# Fitting an antibody to a DUF2007 protein

The surface this antibody covers runs from the target's N-terminal tail along a strand, with a charged loop on one side and helices bearing hydrophobic and acidic side chains on the other. The target is a DUF2007 domain-containing protein from Weeksellaceae, and the binder is an antibody Fv. Every structure and binding outcome here is computed, not measured.

Target sequence: MKNPVPVFESESEKEIITVKALLEDAGIAVTDSGADHPKEDNGLASLFVDLPDEARAFKIIDAWLQENESE

Starting antibody: VH: QVQLVQSGAEVRKPGASVTVSCKTSGYTFTKYYMVWVRQAPGQGLEWMGVIDPGDSNTYFAQKFKGRVTLTRDTSTSTVFMELSSLRSDDTAIYYCARVEFEGIHKRIFKIVDFWGQGTLVTVSS VL: DIVMTQSPLSLPVTPGEAASISCRSSQSLLLSDGTASLDWYLQKPGQSPQLLIYLNSSRATGVPHRFSGSGSGTEFTLKISRVEAEDVGVYYCMQNLGDSTFGQGTKVEIK

Co-folded model of the target and the binder:
Amino acid sequence: MKNPVPVFESESEKEIITVKALLEDAGIAVTDSGADHPKEDNGLASLFVDLPDEARAFKIIDAWLQENESE
Amino acid sequence: QVQLVQSGAEVRKPGASVTVSCKTSGYTFTKYYMVWVRQAPGQGLEWMGVIDPGDSNTYFAQKFKGRVTLTRDTSTSTVFMELSSLRSDDTAIYYCARVEFEGIHKRIFKIVDFWGQGTLVTVSS
Amino acid sequence: DIVMTQSPLSLPVTPGEAASISCRSSQSLLLSDGTASLDWYLQKPGQSPQLLIYLNSSRATGVPHRFSGSGSGTEFTLKISRVEAEDVGVYYCMQNLGDSTFGQGTKVEIK
């Protein structure tokens, strides 16, 4: 992954695993570490994609968030 | 407190190369991407590319691939932009700018929040 | 990739008058929370661009409340409720999904 950008963060490990799987199923390479980092550490787990995949990743993440933010 | 300070104006002939530096302060250099944007006289803003100062990986707009190089020196918190094979239509003000990532409702957003003062590069025969 | 189109390209205004600048994207910039990955910059004469609005409607630090952003999907508007002399300059919208792209700019000047 040449230019990792963070796209998703959560305090829930279940959400991280679920969203990572959705992105990977769409053919998007995902890592759950930002290497040395485009983002200040705030204690939440984060998912990273390569910069060219950011727009596709956000479409998937936003669809998932809309269906899963009932609270 | 965040500052991006660029090197001074440059004059070059067609076919030459130029390097513009961007020295940063007031933040952790390797935690933020840096984008480069240029503006030809009387024209709008044009995105050129981005560098991750942590690992020096870069991504460029197709228009500039093969002519632009971004490098960095972590000991001085400085990024260098080199543009080669200069043409008269490369005359522009060149800007560096910082990219911040911010989380809102689990979704992370990219923000270009601080800009250097700009460096005029004039290419004339 | 994503093309940003601004209108008008030139906007002469009378001080104290409202101003409205439109920006269209070739693809939806809409996000899950109703915001959009669309930022607004002001470039005052002789200065570098400065961030005014990020995520469609959030004002950057120190930006006066007379500036507001709105819109959804592919159509966005920057409004200046009461233009002041210091507001002259070129306004740019920018999409920020992947590699960023700018609109052509809207020059606001006092008439």

Numbering is sequential along each chain. Each variant is built on, and compared with, the best design so far, called the reference.

## Beside the target's strand and charged loop

Is heavy-chain F101L favourable or unfavourable for binding? It is predicted to be unfavourable. In CDR-H3, the phenylalanine lies against target V5, P6, P38 and K39, whereas leucine reaches only P6 and K39. The smaller side chain probably covers this patch less well, despite a new salt bridge from heavy-chain K31 to target D41.

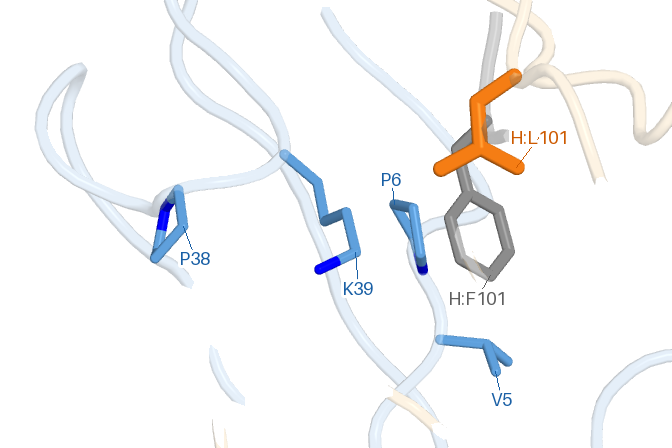
Heavy-chain F101L beside target V5, P6, P38 and K39, with the old side chain gray, the new one orange and target residues blue. The close-ups each come from a single predicted structure, whose polar contacts are dashed; the text counts only contacts that most of the models share.

Which binds more tightly, the heavy-chain Y32N/F101L variant or the reference? The reference does, by a wide predicted margin. Y32 in CDR-H1 rests against target E40 and hydrogen-bonds to it, while asparagine only grazes target K39. The leucine now contacts just target P6. Since F101L alone costs less, losing the tyrosine appears to add to the damage.

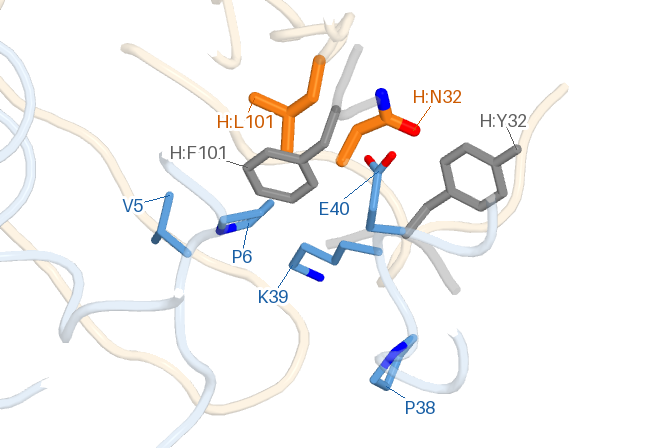
Heavy-chain Y32N/F101L with target V5, P6, P38, K39 and E40.

Should you expect heavy-chain F101I to leave binding intact, or change it? Expect a large change for the worse. Of the ring's target partners, isoleucine keeps only P6. Hydrophobicity alone seems insufficient where a broad, flat ring spans strand and loop.

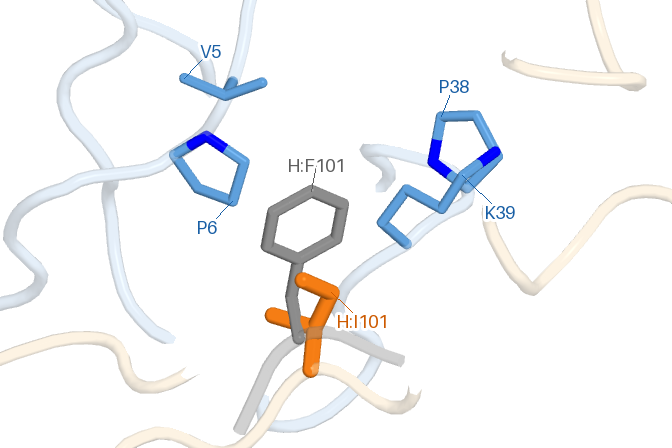
Heavy-chain F101I with target V5, P6, P38 and K39.

## Around the target's N-terminus

Does heavy-chain Y59D with light-chain L30V favour binding or disfavour it? The pair is predicted to be strongly unfavourable. Y59 in CDR-H2 covers target L51 and P52; aspartate keeps only L51, and the antibody shifts. Neither residue at light-chain position 30 makes steady contact. A charge on a nonpolar patch is a plausible cause, though neither substitution is tested alone.

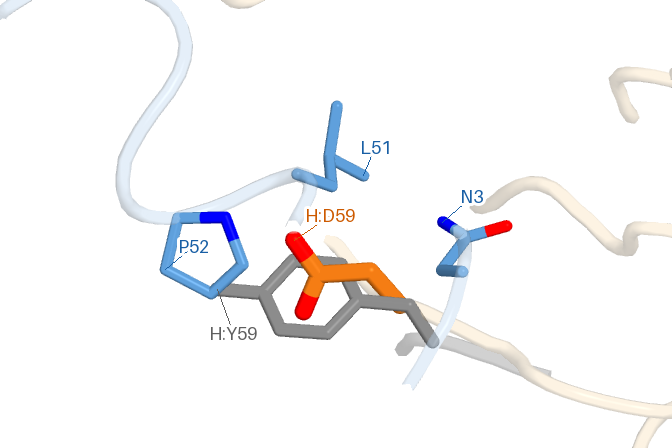
Heavy-chain Y59D with target N3, L51 and P52.

Between heavy-chain Y33V and the reference, which holds the target better? The reference is predicted to, by far. Y33 in CDR-H1 nestles among target N3, P4, V5 and P38 and hydrogen-bonds to the P4 backbone. Valine lacks both its reach and its hydroxyl, but the variant cannot be placed reliably, so its contacts are unknown.

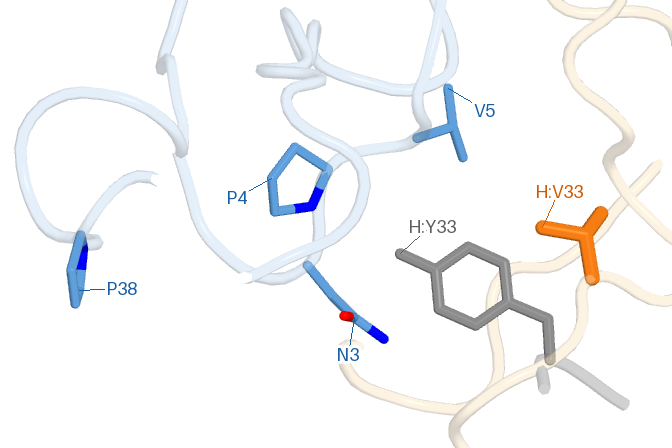
Heavy-chain Y33V with target N3, P4, V5 and P38.

Will heavy-chain Y33I preserve binding or alter it? Predicted binding becomes much worse. Isoleucine is larger than valine, yet its side chain cannot hydrogen-bond to target P4 either. Again, no dependable arrangement of the complex emerges.

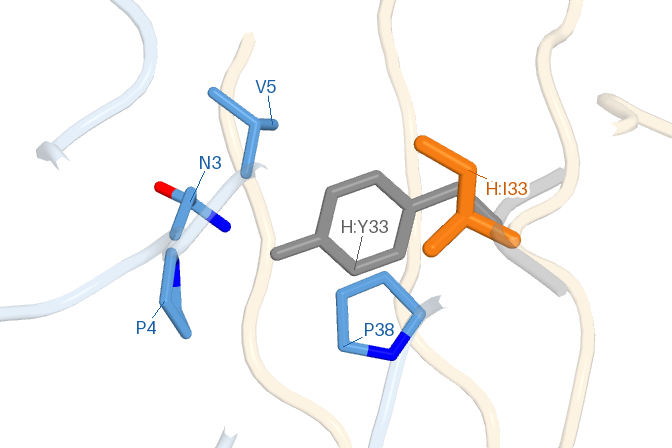
Heavy-chain Y33I, laid onto the reference's pose, with target N3, P4, V5 and P38.

Is heavy-chain Y33G with light-chain G98L favourable or unfavourable? It is computed to be very unfavourable. The tyrosine side chain disappears, while leucine replaces a CDR-L3 glycine whose backbone hydrogen-bonds to target E54. The resulting placement is uncertain, and the two effects cannot be separated.

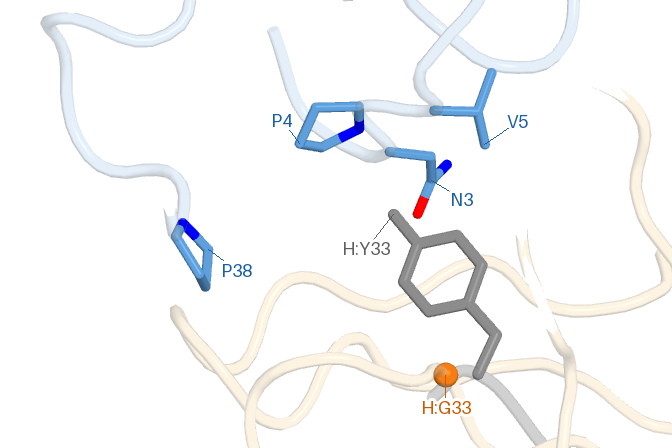
Heavy-chain Y33G with target N3, P4, V5 and P38.

Which is the tighter binder, heavy-chain Y33I/Y59T or the reference? The prediction heavily favours the reference. Isoleucine merely brushes target V5 and L51, without tyrosine's bond to P4, and threonine only skims target L51 and P52. Both replacements seem too short to fill the space the rings leave.

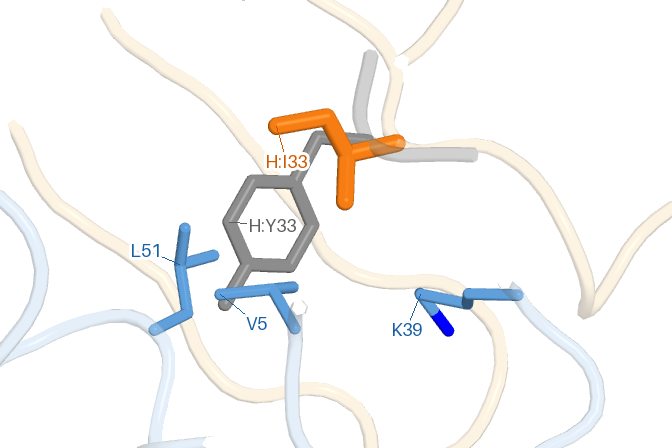
Heavy-chain Y33I with target V5, K39 and L51, the reference laid onto the variant's pose.

## Where the strand meets the helices

Should heavy-chain H105K/K106G leave binding intact, or change it? It is predicted to change it for the worse. Position 105 makes only glancing contact either way. K106, however, lies against target F8 and L65 and forms a salt bridge with E15. Glycine keeps only the backbone hydrogen bond to target E9, so the missing lysine side chain is a likely, though not isolated, cause.

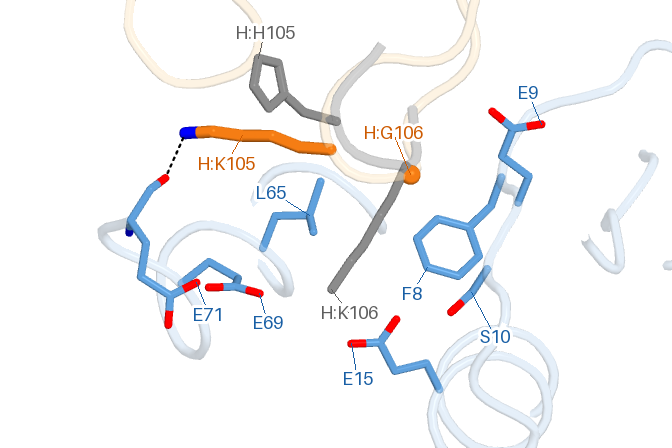
Heavy-chain H105K/K106G with target F8, E9, E15, L65 and E69.

Is light-chain N56L favourable or unfavourable for binding? It is predicted to be favourable, and this variant becomes the reference. Neither asparagine nor leucine at this CDR-L2 position touches the target steadily, so direct contacts do not explain the gain. The effect may be indirect: heavy-chain K106 gains a salt bridge with target E69, heavy-chain I108 meets target E40, and light-chain L97 meets target E54.

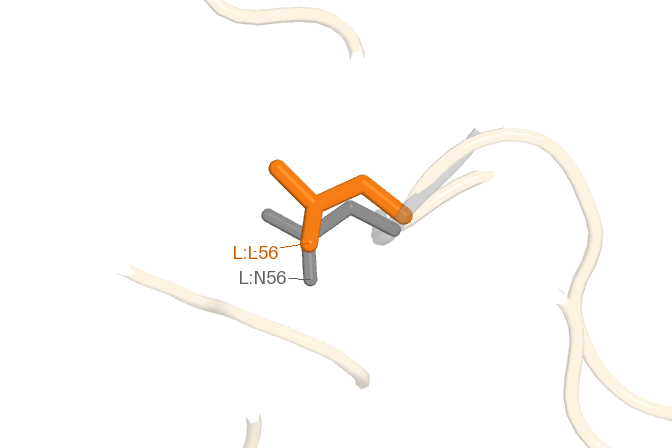
Light-chain N56L, with no target residue near enough to draw.

## The heavy chain's central contacts

Which binds more tightly, heavy-chain K110R or the reference, now carrying light-chain N56L? The reference does, as modelled. Both side chains form a salt bridge with target E54, but arginine leans on target V5 instead of L51. The charge is conserved, so the bulkier tip may simply fit less well.

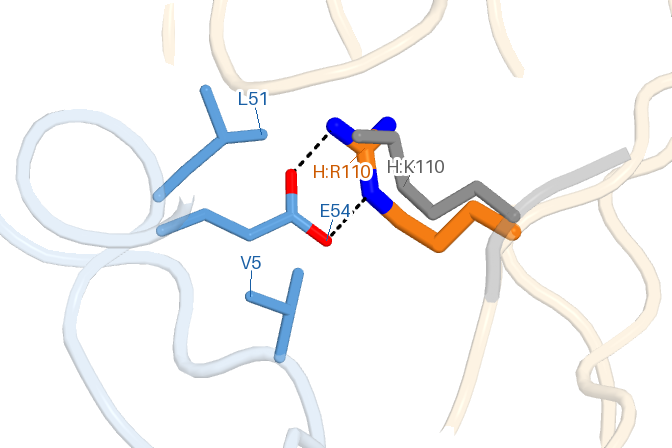
Heavy-chain K110R with target V5, L51 and E54.

Would you expect heavy-chain Y33K/T58P to change binding? Predicted binding stays about the same, and the reference is kept. Like tyrosine, lysine touches target V5 and hydrogen-bonds to the P4 backbone; it loses target K39 but adds a hydrogen bond to N3. Heavy-chain position 58 remains peripheral. This suggests that reach and a hydrogen-bond donor matter more at position 33 than a ring, although the proline's contribution is unknown.

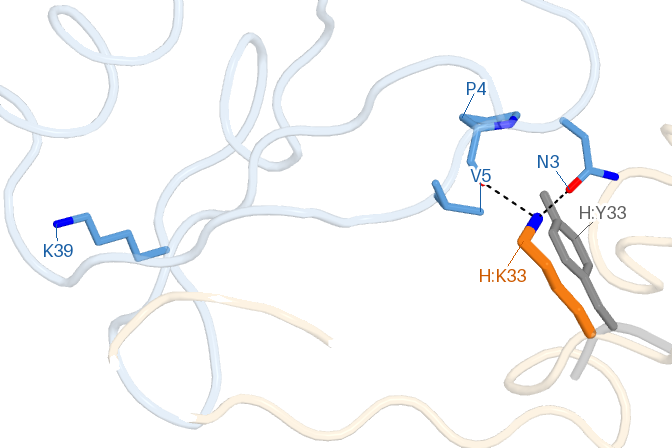
Heavy-chain Y33K with target N3, P4, V5 and K39.

Does heavy-chain F101V help or hinder binding? It is predicted to hinder it greatly. In this reference the ring rests on target V5, P6 and K39, while valine scarcely reaches P6 and E40. Valine and isoleucine both branch next to the backbone, which may suit this site even less than leucine's shape does.

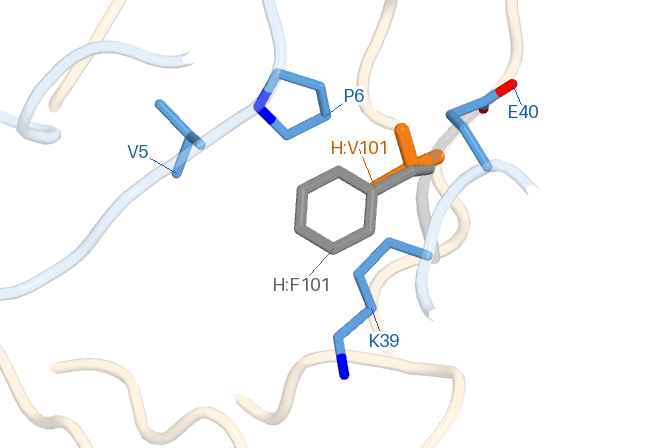
Heavy-chain F101V with target V5, P6, K39 and E40.

## The light chain and the helical face

Between light-chain L31R and the reference, which binds better? The reference does, by a large computed margin. L31 in CDR-L1 sits against target F58 and D62. Arginine might seem a natural partner for the aspartate, but it hardly touches D62 and loses F58. The backbone hydrogen bond from heavy-chain I108 to target V7 also disappears. Compact hydrophobic contact appears more useful here than opposite charge.

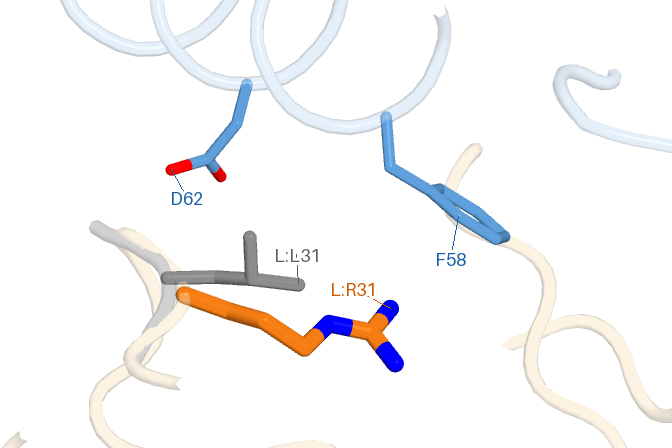
Light-chain L31R with target F58 and D62.

Will light-chain S37F/D99P leave binding intact, or change it? It is predicted to change it for the better, and both substitutions join the reference. Neither original residue has a steady target contact. Now F37 in CDR-L1 meets target F58, and P99 in CDR-L3 meets target L51, as does heavy-chain W47. Covering these hydrophobic side chains plausibly explains the gain, though neither substitution can be credited alone.

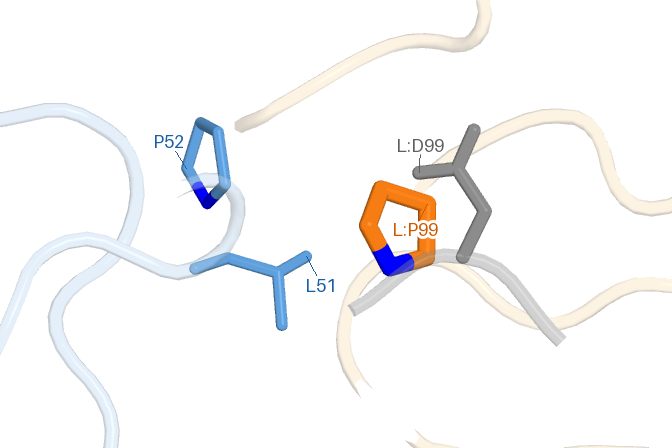
Light-chain D99P with target L51 and P52.

## Along the tail and strand

Is heavy-chain T58F favourable or unfavourable? Neither; it looks neutral in the prediction and is not carried forward. Threonine lightly brushes target K2 and N3, whereas phenylalanine rests on target M1. Heavy-chain Y59 meanwhile loses target K2, so the contacts may roughly cancel.

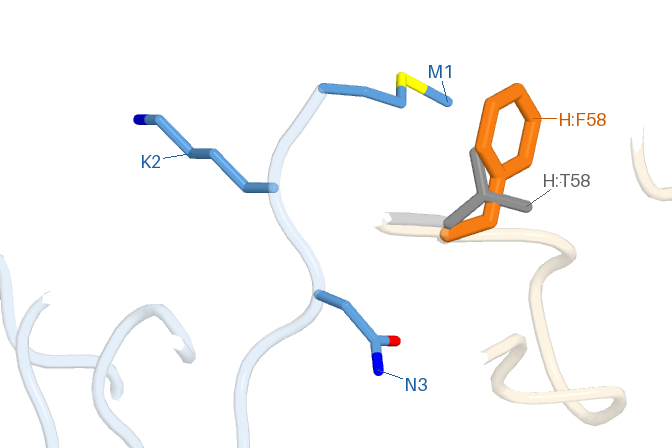
Heavy-chain T58F with target M1, K2 and N3.

Which binds more tightly, heavy-chain I108Y or the reference? The reference is predicted to be much tighter. Tyrosine retains isoleucine's contacts with target P6, V7, F8 and E9 and the backbone bond to V7, adding contact with E40 and a hydrogen bond to E9. Although heavy-chain K106 loses target L65, the contacts do not explain so large a drop.

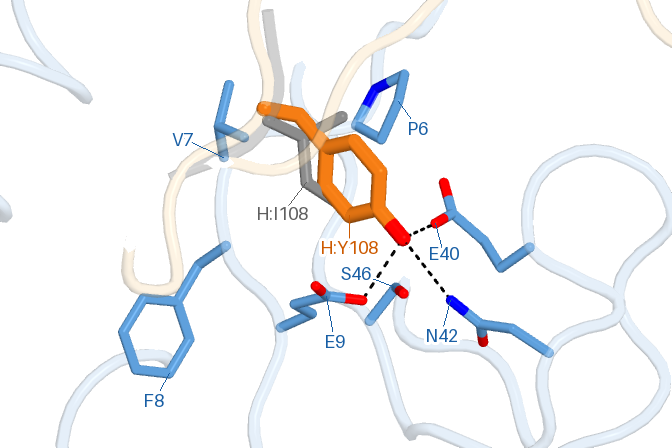
Heavy-chain I108Y with target P6, V7, F8, E9 and E40.

## The whole interface

The best design carries light-chain S37F/N56L/D99P with an unchanged heavy chain. It is predicted to bind far better than the starting antibody, and its interface is modelled with confidence.

Final antibody: VH: QVQLVQSGAEVRKPGASVTVSCKTSGYTFTKYYMVWVRQAPGQGLEWMGVIDPGDSNTYFAQKFKGRVTLTRDTSTSTVFMELSSLRSDDTAIYYCARVEFEGIHKRIFKIVDFWGQGTLVTVSS VL: DIVMTQSPLSLPVTPGEAASISCRSSQSLLLSDGTAFLDWYLQKPGQSPQLLIYLLSSRATGVPHRFSGSGSGTEFTLKISRVEAEDVGVYYCMQNLGPSTFGQGTKVEIK

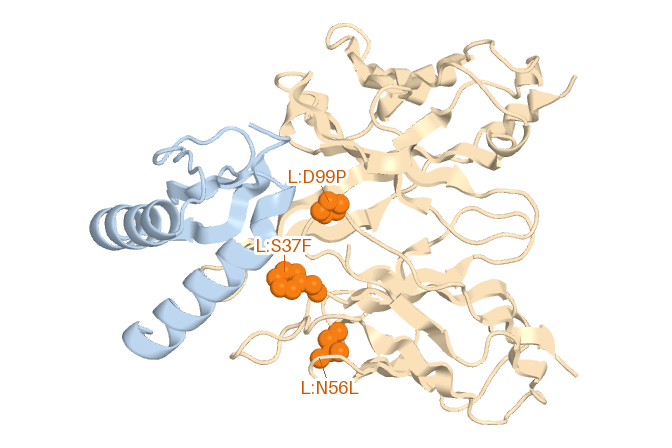
The final complex, with the target pale blue, the antibody pale orange and side chains that differ from the start as orange spheres.

Along the target's tail and strand, the predictions favour phenylalanine at heavy-chain 101 against target P6, and isoleucine at heavy-chain 108 with its backbone paired to target V7. Heavy-chain 33 appears to need a long side chain that can hydrogen-bond to the target's P4 backbone. Heavy-chain K106, R107 and K110 supply positive charges for target E15, D62 and E54, respectively.

On the helical face, they favour hydrophobic cover: heavy-chain Y59 and light-chain P99 over target L51, light-chain F37 and L97 over target F58, and light-chain L31 alongside. Leucine is also preferred at light-chain 56, without steady contact.

They argue against aliphatic replacements at heavy-chain 101, short side chains at heavy-chain 33, tyrosine at heavy-chain 108, and arginine at heavy-chain 110 or light-chain 31. Less certainly, because the evidence comes from paired substitutions, they also discourage shortening heavy-chain Y32, Y59 or K106.